# Side-chain changes in a minibinder against a DUF3310 protein

The target was a DUF3310 domain-containing protein from Pseudomonadales.

Target sequence: MVNHPPHYTGHPSGVECIEVAEHLPFCLGNAFEYLYLRDAKGNPLENIEKAIWYVNRHQETYPDKPALPEEAREALGMIVVHEPHPFGAAMLLIAGPQQCGSYDACMEMLKAEAERLRSGAAPRQAA

Starting minibinder sequence: MSREEQLISQVEHMLNRMIEQAGDELDEEIEEEINQFLAHFVSFYMEIPLDEAEEELEEILRELQ

Co-folded model of the target and the binder:
Amino acid sequence: MVNHPPHYTGHPSGVECIEVAEHLPFCLGNAFEYLYLRDAKGNPLENIEKAIWYVNRHQETYPDKPALPEEAREALGMIVVHEPHPFGAAMLLIAGPQQCGSYDACMEMLKAEAERLRSGAAPRQAA
Amino acid sequence: MSREEQLISQVEHMLNRMIEQAGDELDEEIEEEINQFLAHFVSFYMEIPLDEAEEELEEILRELQ
């Protein structure tokens, strides 16, 4: 089996992005991945903006999401406990059950973080 | 660890990390955002509605003091 590239497996949780993202509808999976990999490739600000775009797109077209299977739900929990605000909350709102919150709340938090970065603040990293 | 003890431990870890990440920027608005996130996590973890999770979170936070 071919190992994943290092930037796909460097998360402090030890849990790979695909363990969650493959179970999400297309736009939400992309949003989750952009947040998960936000510091591993490309530009953190641009990655956050792409995640916002995908969350908004999902909400505009067909906002339902299926419940994650148990293994993916556990993977999500393991990932978010290593994430700083607002990324842990955003990931839960993207991938978690709809009773946990709204896509509007997710996008509001991510937009605030994008503005913080535009003002010159340091990126917040998983640890 | 029991499932309850695991939840409390994870909430403590996330709380401490978020406070540390906020640093000098910590204010009432950021504290509210942290509490909202933690409530979402409790709702996720316990599979209960958000309003019930807010009450559970208050109890968890008291245990952490």

All structures and binding outcomes described here were computed, not measured.

## Arginine 3 to lysine and glutamine 10 to aspartate

Carrying arginine 3 to lysine and glutamine 10 to aspartate, both in its first helix, the binder was predicted to bind better than the starting design. Arg3 had lain near the target's Arg73, a pairing of like charges, whereas Lys3 made no consistent contact in this model. Asp10 rested against the target's Val81, as Gln10 had.

Farther along the helix, the binder's His13 now met Val81, Arg17 met Glu83, and Gln21 formed a hydrogen bond to the backbone of His85. This broader engagement may have helped, but neither change could be credited alone. The mutant became the working design.

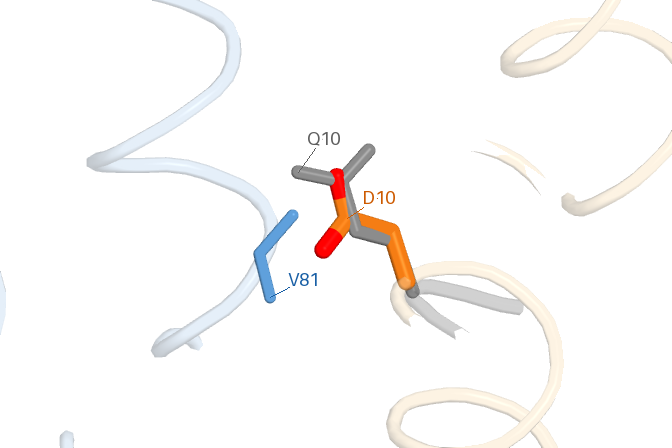
Glutamine 10 to aspartate beside the target's Val81, with the old side chain in gray, the new one in orange and target residues in blue. Here and below, any dashes link polar atoms that lie close in one sampled model; the text follows the consensus of the predictions, so the two can differ.

## Glutamate 33 to arginine and glutamate 47 to lysine

With glutamate 33 changed to arginine and glutamate 47 to lysine, predicted binding fell sharply. Glu33, in the binder's second helix, had hydrogen-bonded to the target's His85. Glu47, in the loop after that helix, had formed a salt bridge with the target's Arg73, although it also lay near the like-charged Glu70. The mutant could not be placed reliably on the target. A lysine facing Arg73 might have been repelled, but the two charge reversals could not be separated, and both were discarded.

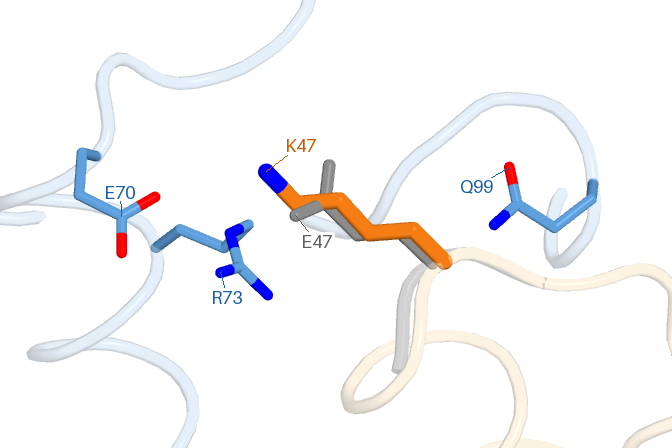
Glutamate 47 to lysine, overlaid on the earlier design's pose, with the target's Glu70, Arg73 and Gln99.

## Histidine 40 to asparagine

For histidine 40 to asparagine, the predicted interface was far better than that of the working design. His40, in the second helix, had only grazed the target's Leu92 and Cys100, and the smaller Asn40 just brushed Leu92. These faint contacts did not explain so large a gain. The mutant became the working design.

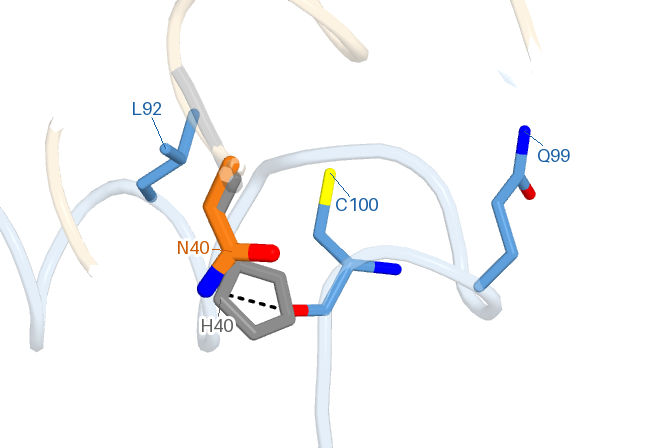
Histidine 40 to asparagine near the target's Leu92, Gln99 and Cys100.

## Arginine 17 to phenylalanine

Carrying arginine 17 to phenylalanine, the binder was expected to bind far worse. From the first helix, Arg17 had hydrogen-bonded to the backbone of the target's Val81 and Glu83 and lain against His82 and Glu83, where a target helix gives way to a loop. The mutant had no dependable binding position. Helix ends expose carbonyl oxygens that arginine can satisfy and phenylalanine cannot, which probably accounted for the loss. Arg17 was retained.

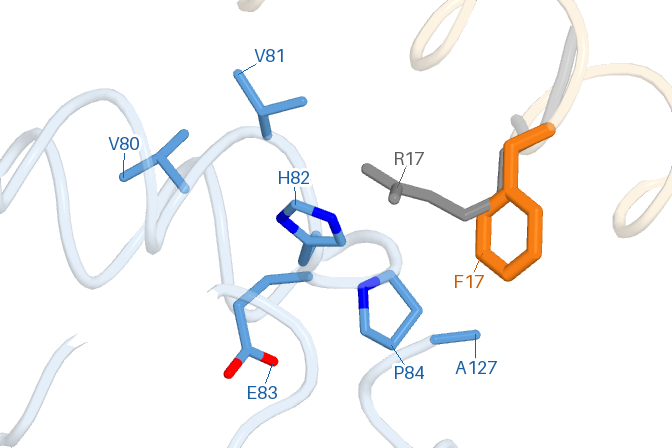
Arginine 17 to phenylalanine, overlaid on the earlier design's pose, with the target's Val80 through Pro84 and Ala127.

## Asparagine 40 to tyrosine

On changing asparagine 40 to tyrosine, computed binding dropped steeply. Where Asn40 had scarcely reached the target's Leu92, the tyrosine lay against Ala89, Leu93, Cys100 and Met109. Meanwhile, the binder's His13 lost Val81, and its Gln21 lost both Arg124 and the hydrogen bond to His85. The ring may have fitted this largely nonpolar patch only at the expense of the first helix. A gain in local contact was no guarantee of a better interface, and the change was dropped.

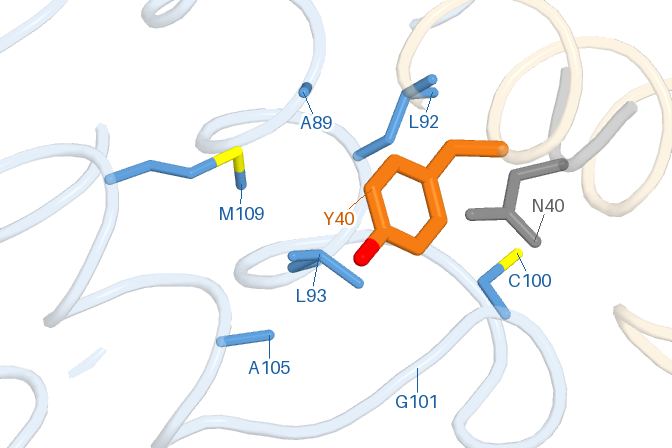
Asparagine 40 to tyrosine among the target's Ala89, Leu92, Leu93, Cys100, Gly101, Ala105 and Met109.

## Glutamate 47 to valine

The modelled interface for glutamate 47 to valine was about equal to that of the working design. Valine gave up the salt bridge and hardly reached the target's Arg73. The binder also lost the backbone hydrogen bond from Phe44 to Arg73 and the contact of His13 with Val81, while Asn40 gained Cys100. The salt bridge thus appeared dispensable, as exposed ion pairs often are because water competes for both partners. Glu47 stayed.

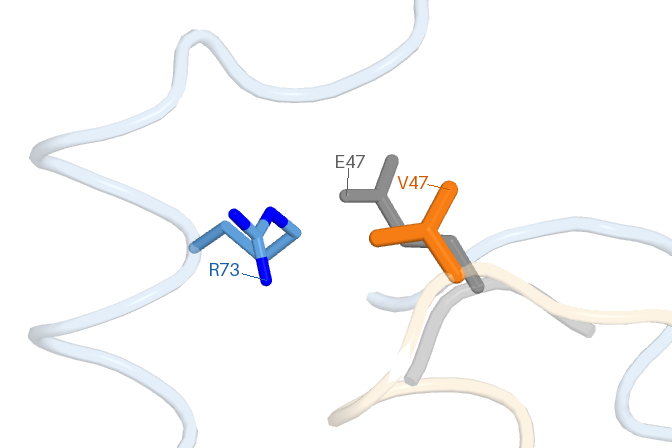
Glutamate 47 to valine opposite the target's Arg73.

## Glutamine 21 to glutamate

Carrying glutamine 21 to glutamate, in the first helix, the binder was predicted to bind much as before. Gln21 had lain against the target's His85 and Arg124. Glu21 leaned on Pro84 instead but kept the hydrogen bond to the His85 backbone, and the new charge made no salt bridge with Arg124. Elsewhere, the binder's Tyr45 lost a backbone hydrogen bond to Arg73. Either amide or acid seemed to serve here, and the working design was unchanged.

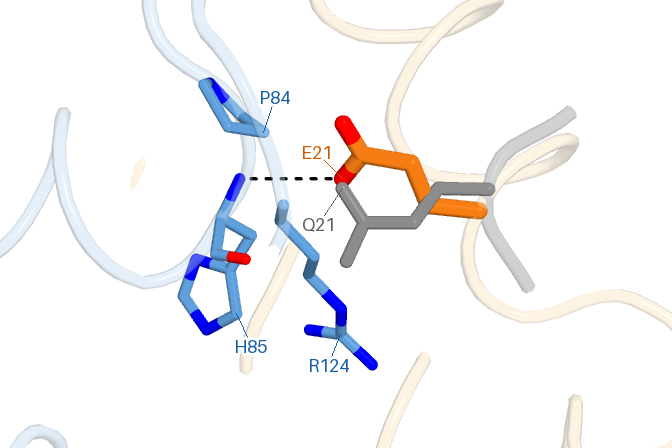
Glutamine 21 to glutamate with the target's Pro84, His85 and Arg124.

## Phenylalanine 37 to leucine

With phenylalanine 37 changed to leucine, predicted binding weakened greatly. Phe37, in the second helix, had bridged two target helices, touching Val80 on one and Gly88 and Ala89 on the other. Leucine reached only the latter pair. The binder's Gln21 also lost His85 and Arg124, and its Lys3, which had been near Arg73 in this working design, moved away. Small residues such as glycine and alanine leave room for a broad ring, and leucine probably underfilled that space. Phe37 was kept.

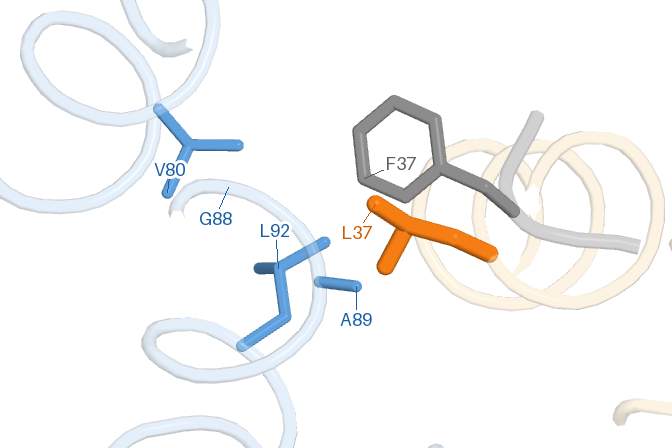
Phenylalanine 37 to leucine with the target's Val80, Gly88, Ala89 and Leu92.

## Aspartate 10 to leucine

For aspartate 10 to leucine, the computed interface was roughly as good as the working design's. Both side chains rested on the target's Val81, so a nonpolar partner for that valine brought no evident benefit. Other contacts shifted: the binder's Glu25 gained a salt bridge with Arg124 and Glu33 reached Met109, while His13 left Val81 and Gln21 traded His85 and Arg124 for Pro84. These gains and losses may have cancelled. Asp10 remained.

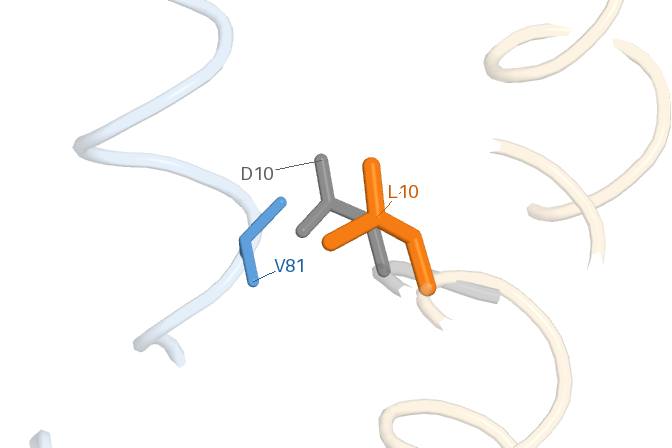
Aspartate 10 to leucine beside the target's Val81.

## Phenylalanine 37 to glutamine

Carrying phenylalanine 37 to glutamine, the binder was expected to bind much more weakly. Gln37 hydrogen-bonded to the backbone of the target's Glu83 and His85 and touched His85 and Gly88, but gave up Val80 and Ala89. The binder's Met18 and Gln21 lost their hold on His85, and Gln21 also left Arg124, although Arg17 gained Ala127 and Ser43 gained Cys100. Like leucine, glutamine failed to reach Val80, and its hydrogen bonds apparently could not replace the ring's packing. The change was not kept.

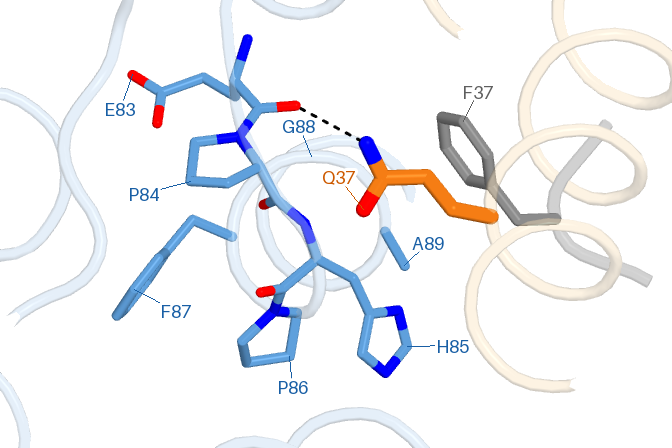
Phenylalanine 37 to glutamine beside the target's Glu83 through Ala89.

## Phenylalanine 44 to tyrosine

On changing phenylalanine 44 to tyrosine, modelled binding fell a long way. Phe44, late in the second helix, had nestled among the target's Arg73, Leu76, Gly77, Leu92 and Pro97, with a backbone hydrogen bond to Arg73. No trustworthy complex emerged for the mutant. Tyrosine adds only a hydroxyl group, so the pocket was probably too tight or too nonpolar to accept it. Phe44 was retained.

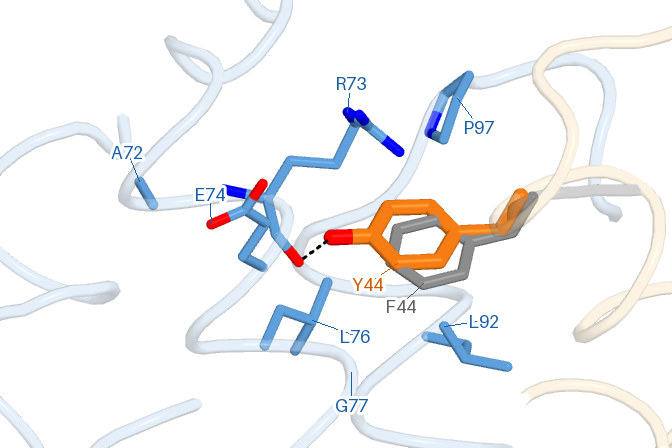
Phenylalanine 44 to tyrosine among the target's Ala72, Arg73, Glu74, Leu76, Gly77, Leu92 and Pro97.

## Glutamate 33 to alanine and glutamate 47 to lysine

For glutamate 33 to alanine with glutamate 47 to lysine, the predicted interface was far worse. In the working design, Glu33 only skimmed the target's His85, while Glu47 paired with Arg73. The mutant's placement was uncertain. Since valine had been tolerated at position 47, a positive charge facing Arg73 was a likelier culprit than loss of the salt bridge. However, both Lys47 mutants also lacked Glu33, so the cause remained open. Neither change was kept.

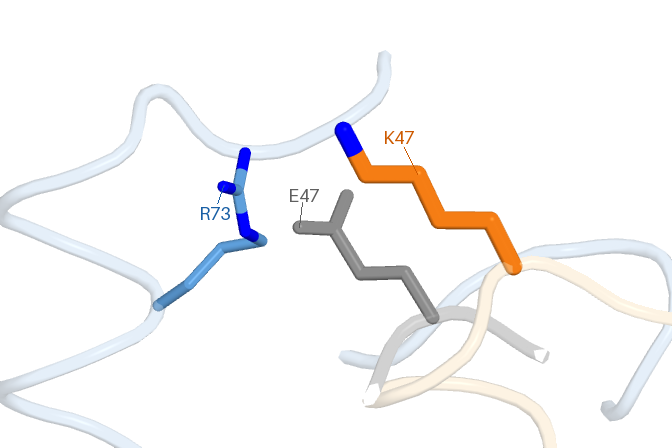
Glutamate 47 to lysine opposite the target's Arg73.

## Glutamate 33 to leucine and phenylalanine 37 to valine

Carrying glutamate 33 to leucine and phenylalanine 37 to valine, the binder was predicted to bind far less well. The changes replaced a light touch on the target's His85 and the ring spanning Val80, Gly88 and Ala89, and no convincing bound arrangement resulted. Valine is shorter still than leucine, so the result agreed with a need for a large ring at position 37, though Leu33 may have contributed. Both changes were set aside.

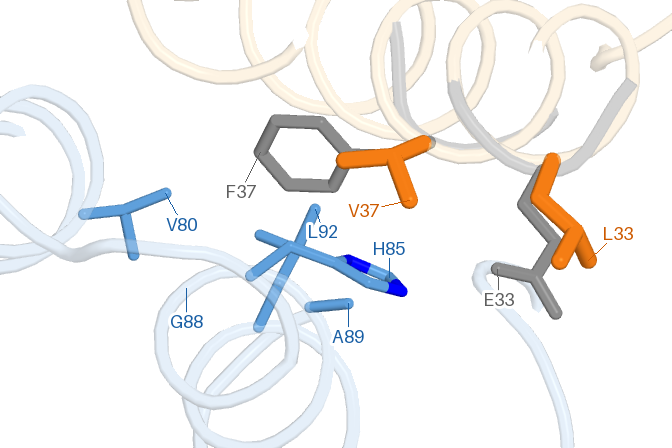
Phenylalanine 37 to valine and glutamate 33 to leucine, overlaid on the earlier design's pose, with the target's Val80, His85, Gly88, Ala89 and Leu92.

## Asparagine 40 to tryptophan

With asparagine 40 changed to tryptophan, computed binding improved. In place of a marginal contact with the target's Leu92, Trp40 lay across Leu93, Ala105 and Met109. Unlike tyrosine, it did so without costing contacts elsewhere. The indole probably matched this nonpolar surface in a way the phenol did not. Size alone could not be the rule, since the small asparagine had outperformed both histidine and tyrosine. This mutant became the working design.

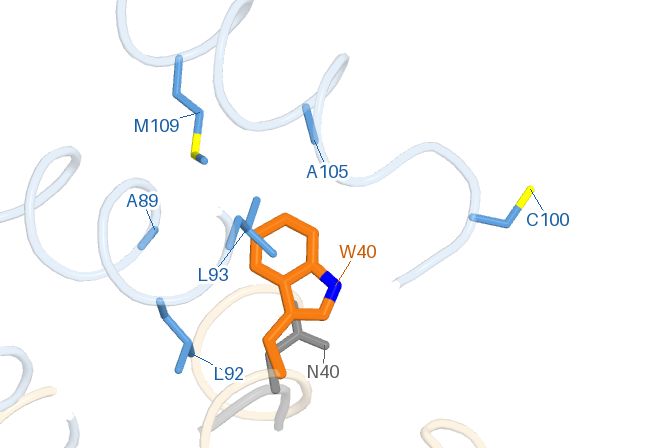
Asparagine 40 to tryptophan among the target's Ala89, Leu92, Leu93, Cys100, Ala105 and Met109.

## Asparagine 35 to phenylalanine

The modelled interface for asparagine 35 to phenylalanine was on a par with the working design's. Although position 35 lay in the second helix, neither side chain made lasting contact with the target, so the ring had nothing there to pack against. The binder's Arg17 gained a contact with Glu83, to no evident effect. Asn35 stayed.

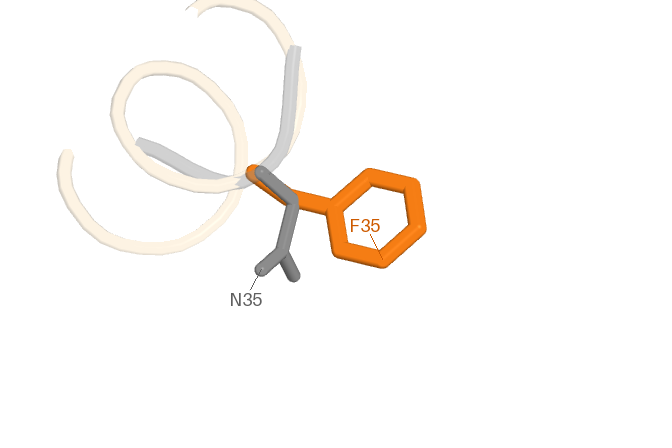
Asparagine 35 to phenylalanine, with no target residue near enough to draw.

## Phenylalanine 41 to tyrosine and glutamate 55 to lysine

Carrying phenylalanine 41 to tyrosine and glutamate 55 to lysine, the binder was expected to bind about as well as the working design. Tyr41, in the second helix, kept the phenylalanine's contacts with the target's Val80, Val81 and Leu92. Position 55, in the third helix, had no regular contact with the target with either charge. The pair was not adopted.

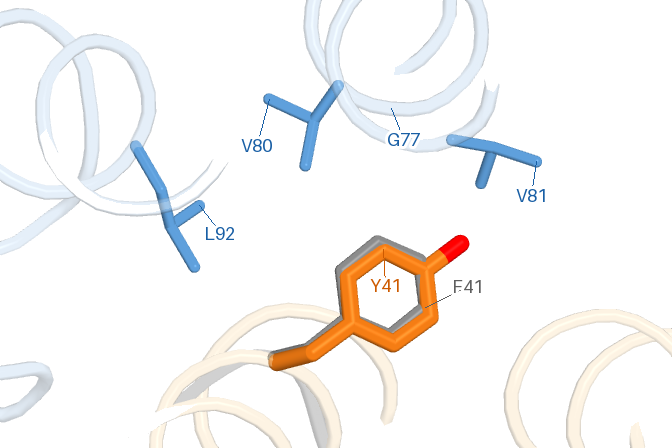
Phenylalanine 41 to tyrosine with the target's Gly77, Val80, Val81 and Leu92.

## Isoleucine 48 to leucine

On changing isoleucine 48 to leucine, predicted binding held steady. Ile48, in the loop after the second helix, had made no persistent target contact, and Leu48 merely brushed the target's Gln99. An exchange of similar side chains at the fringe probably offered little to gain or lose, and Ile48 remained.

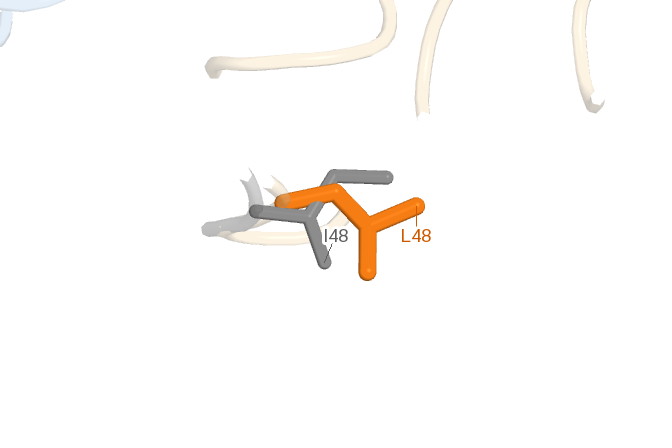
Isoleucine 48 to leucine, with no target residue close enough to show.

## Phenylalanine 41 to tyrosine

For phenylalanine 41 to tyrosine alone, the computed interface was about the same as the working design's. The ring again lay on the target's Val80, Val81 and Leu92. The hydroxyl was therefore tolerated in its own right, with no need for Lys55 to compensate. This site presumably had room at the ring's tip that the pocket around the binder's Phe44 lacked. Phe41 was kept.

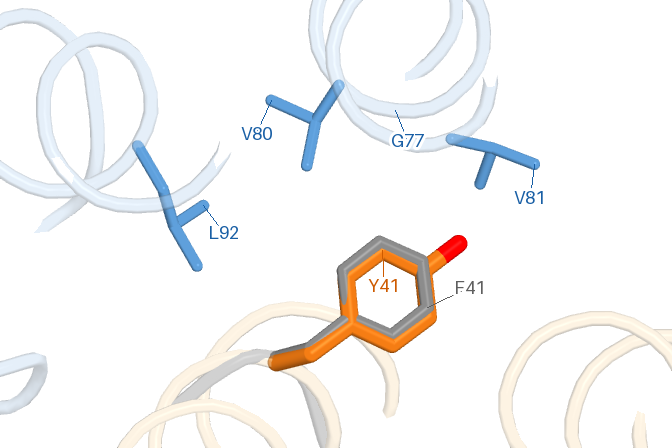
Phenylalanine 41 to tyrosine as a single change, beside the target's Gly77, Val80, Val81 and Leu92.

## What the target wanted from a binder

The best design overall carried arginine 3 to lysine, glutamine 10 to aspartate and histidine 40 to tryptophan, the last by way of asparagine. Its interface was modelled with confidence, and it was predicted to bind far better than the starting design.

Final sequence: MSKEEQLISDVEHMLNRMIEQAGDELDEEIEEEINQFLAWFVSFYMEIPLDEAEEELEEILRELQ

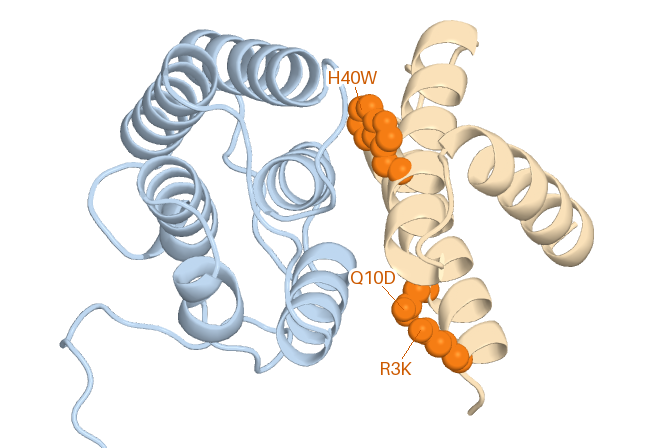
The final complex, with the target in pale blue, the binder in pale orange and the side chains that differ from the start as orange spheres.

The predictions favored a row of aromatic side chains on the binder's second helix. Phenylalanine was preferred at position 37, spanning the target's Val80, Gly88 and Ala89, and at 44, in the pocket lined by Leu76, Gly77, Leu92 and Pro97. Position 41 accepted phenylalanine or tyrosine. Tryptophan did best at 40, against Leu93, Ala105 and Met109.

On the first helix, they favored Arg17 as a hydrogen-bond donor to the target backbone at Val81 and Glu83, with glutamine or glutamate at 21 beside His85. The binder's Met14 and Met18 rested on Val81 and His85 but were never varied. Positions 10, 35, 48 and 55 tolerated the changes tried, and the salt bridge from Glu47 appeared optional. Lys3 still lay near Arg73 in the final model, so relief of that repulsion was not established.

The predictions argued against smaller or polar residues at 37, tyrosine at 40 or 44, and phenylalanine at 17. Lysine at 47 and replacements of Glu33 also called for caution, although they fared poorly only in paired changes and were never tested alone.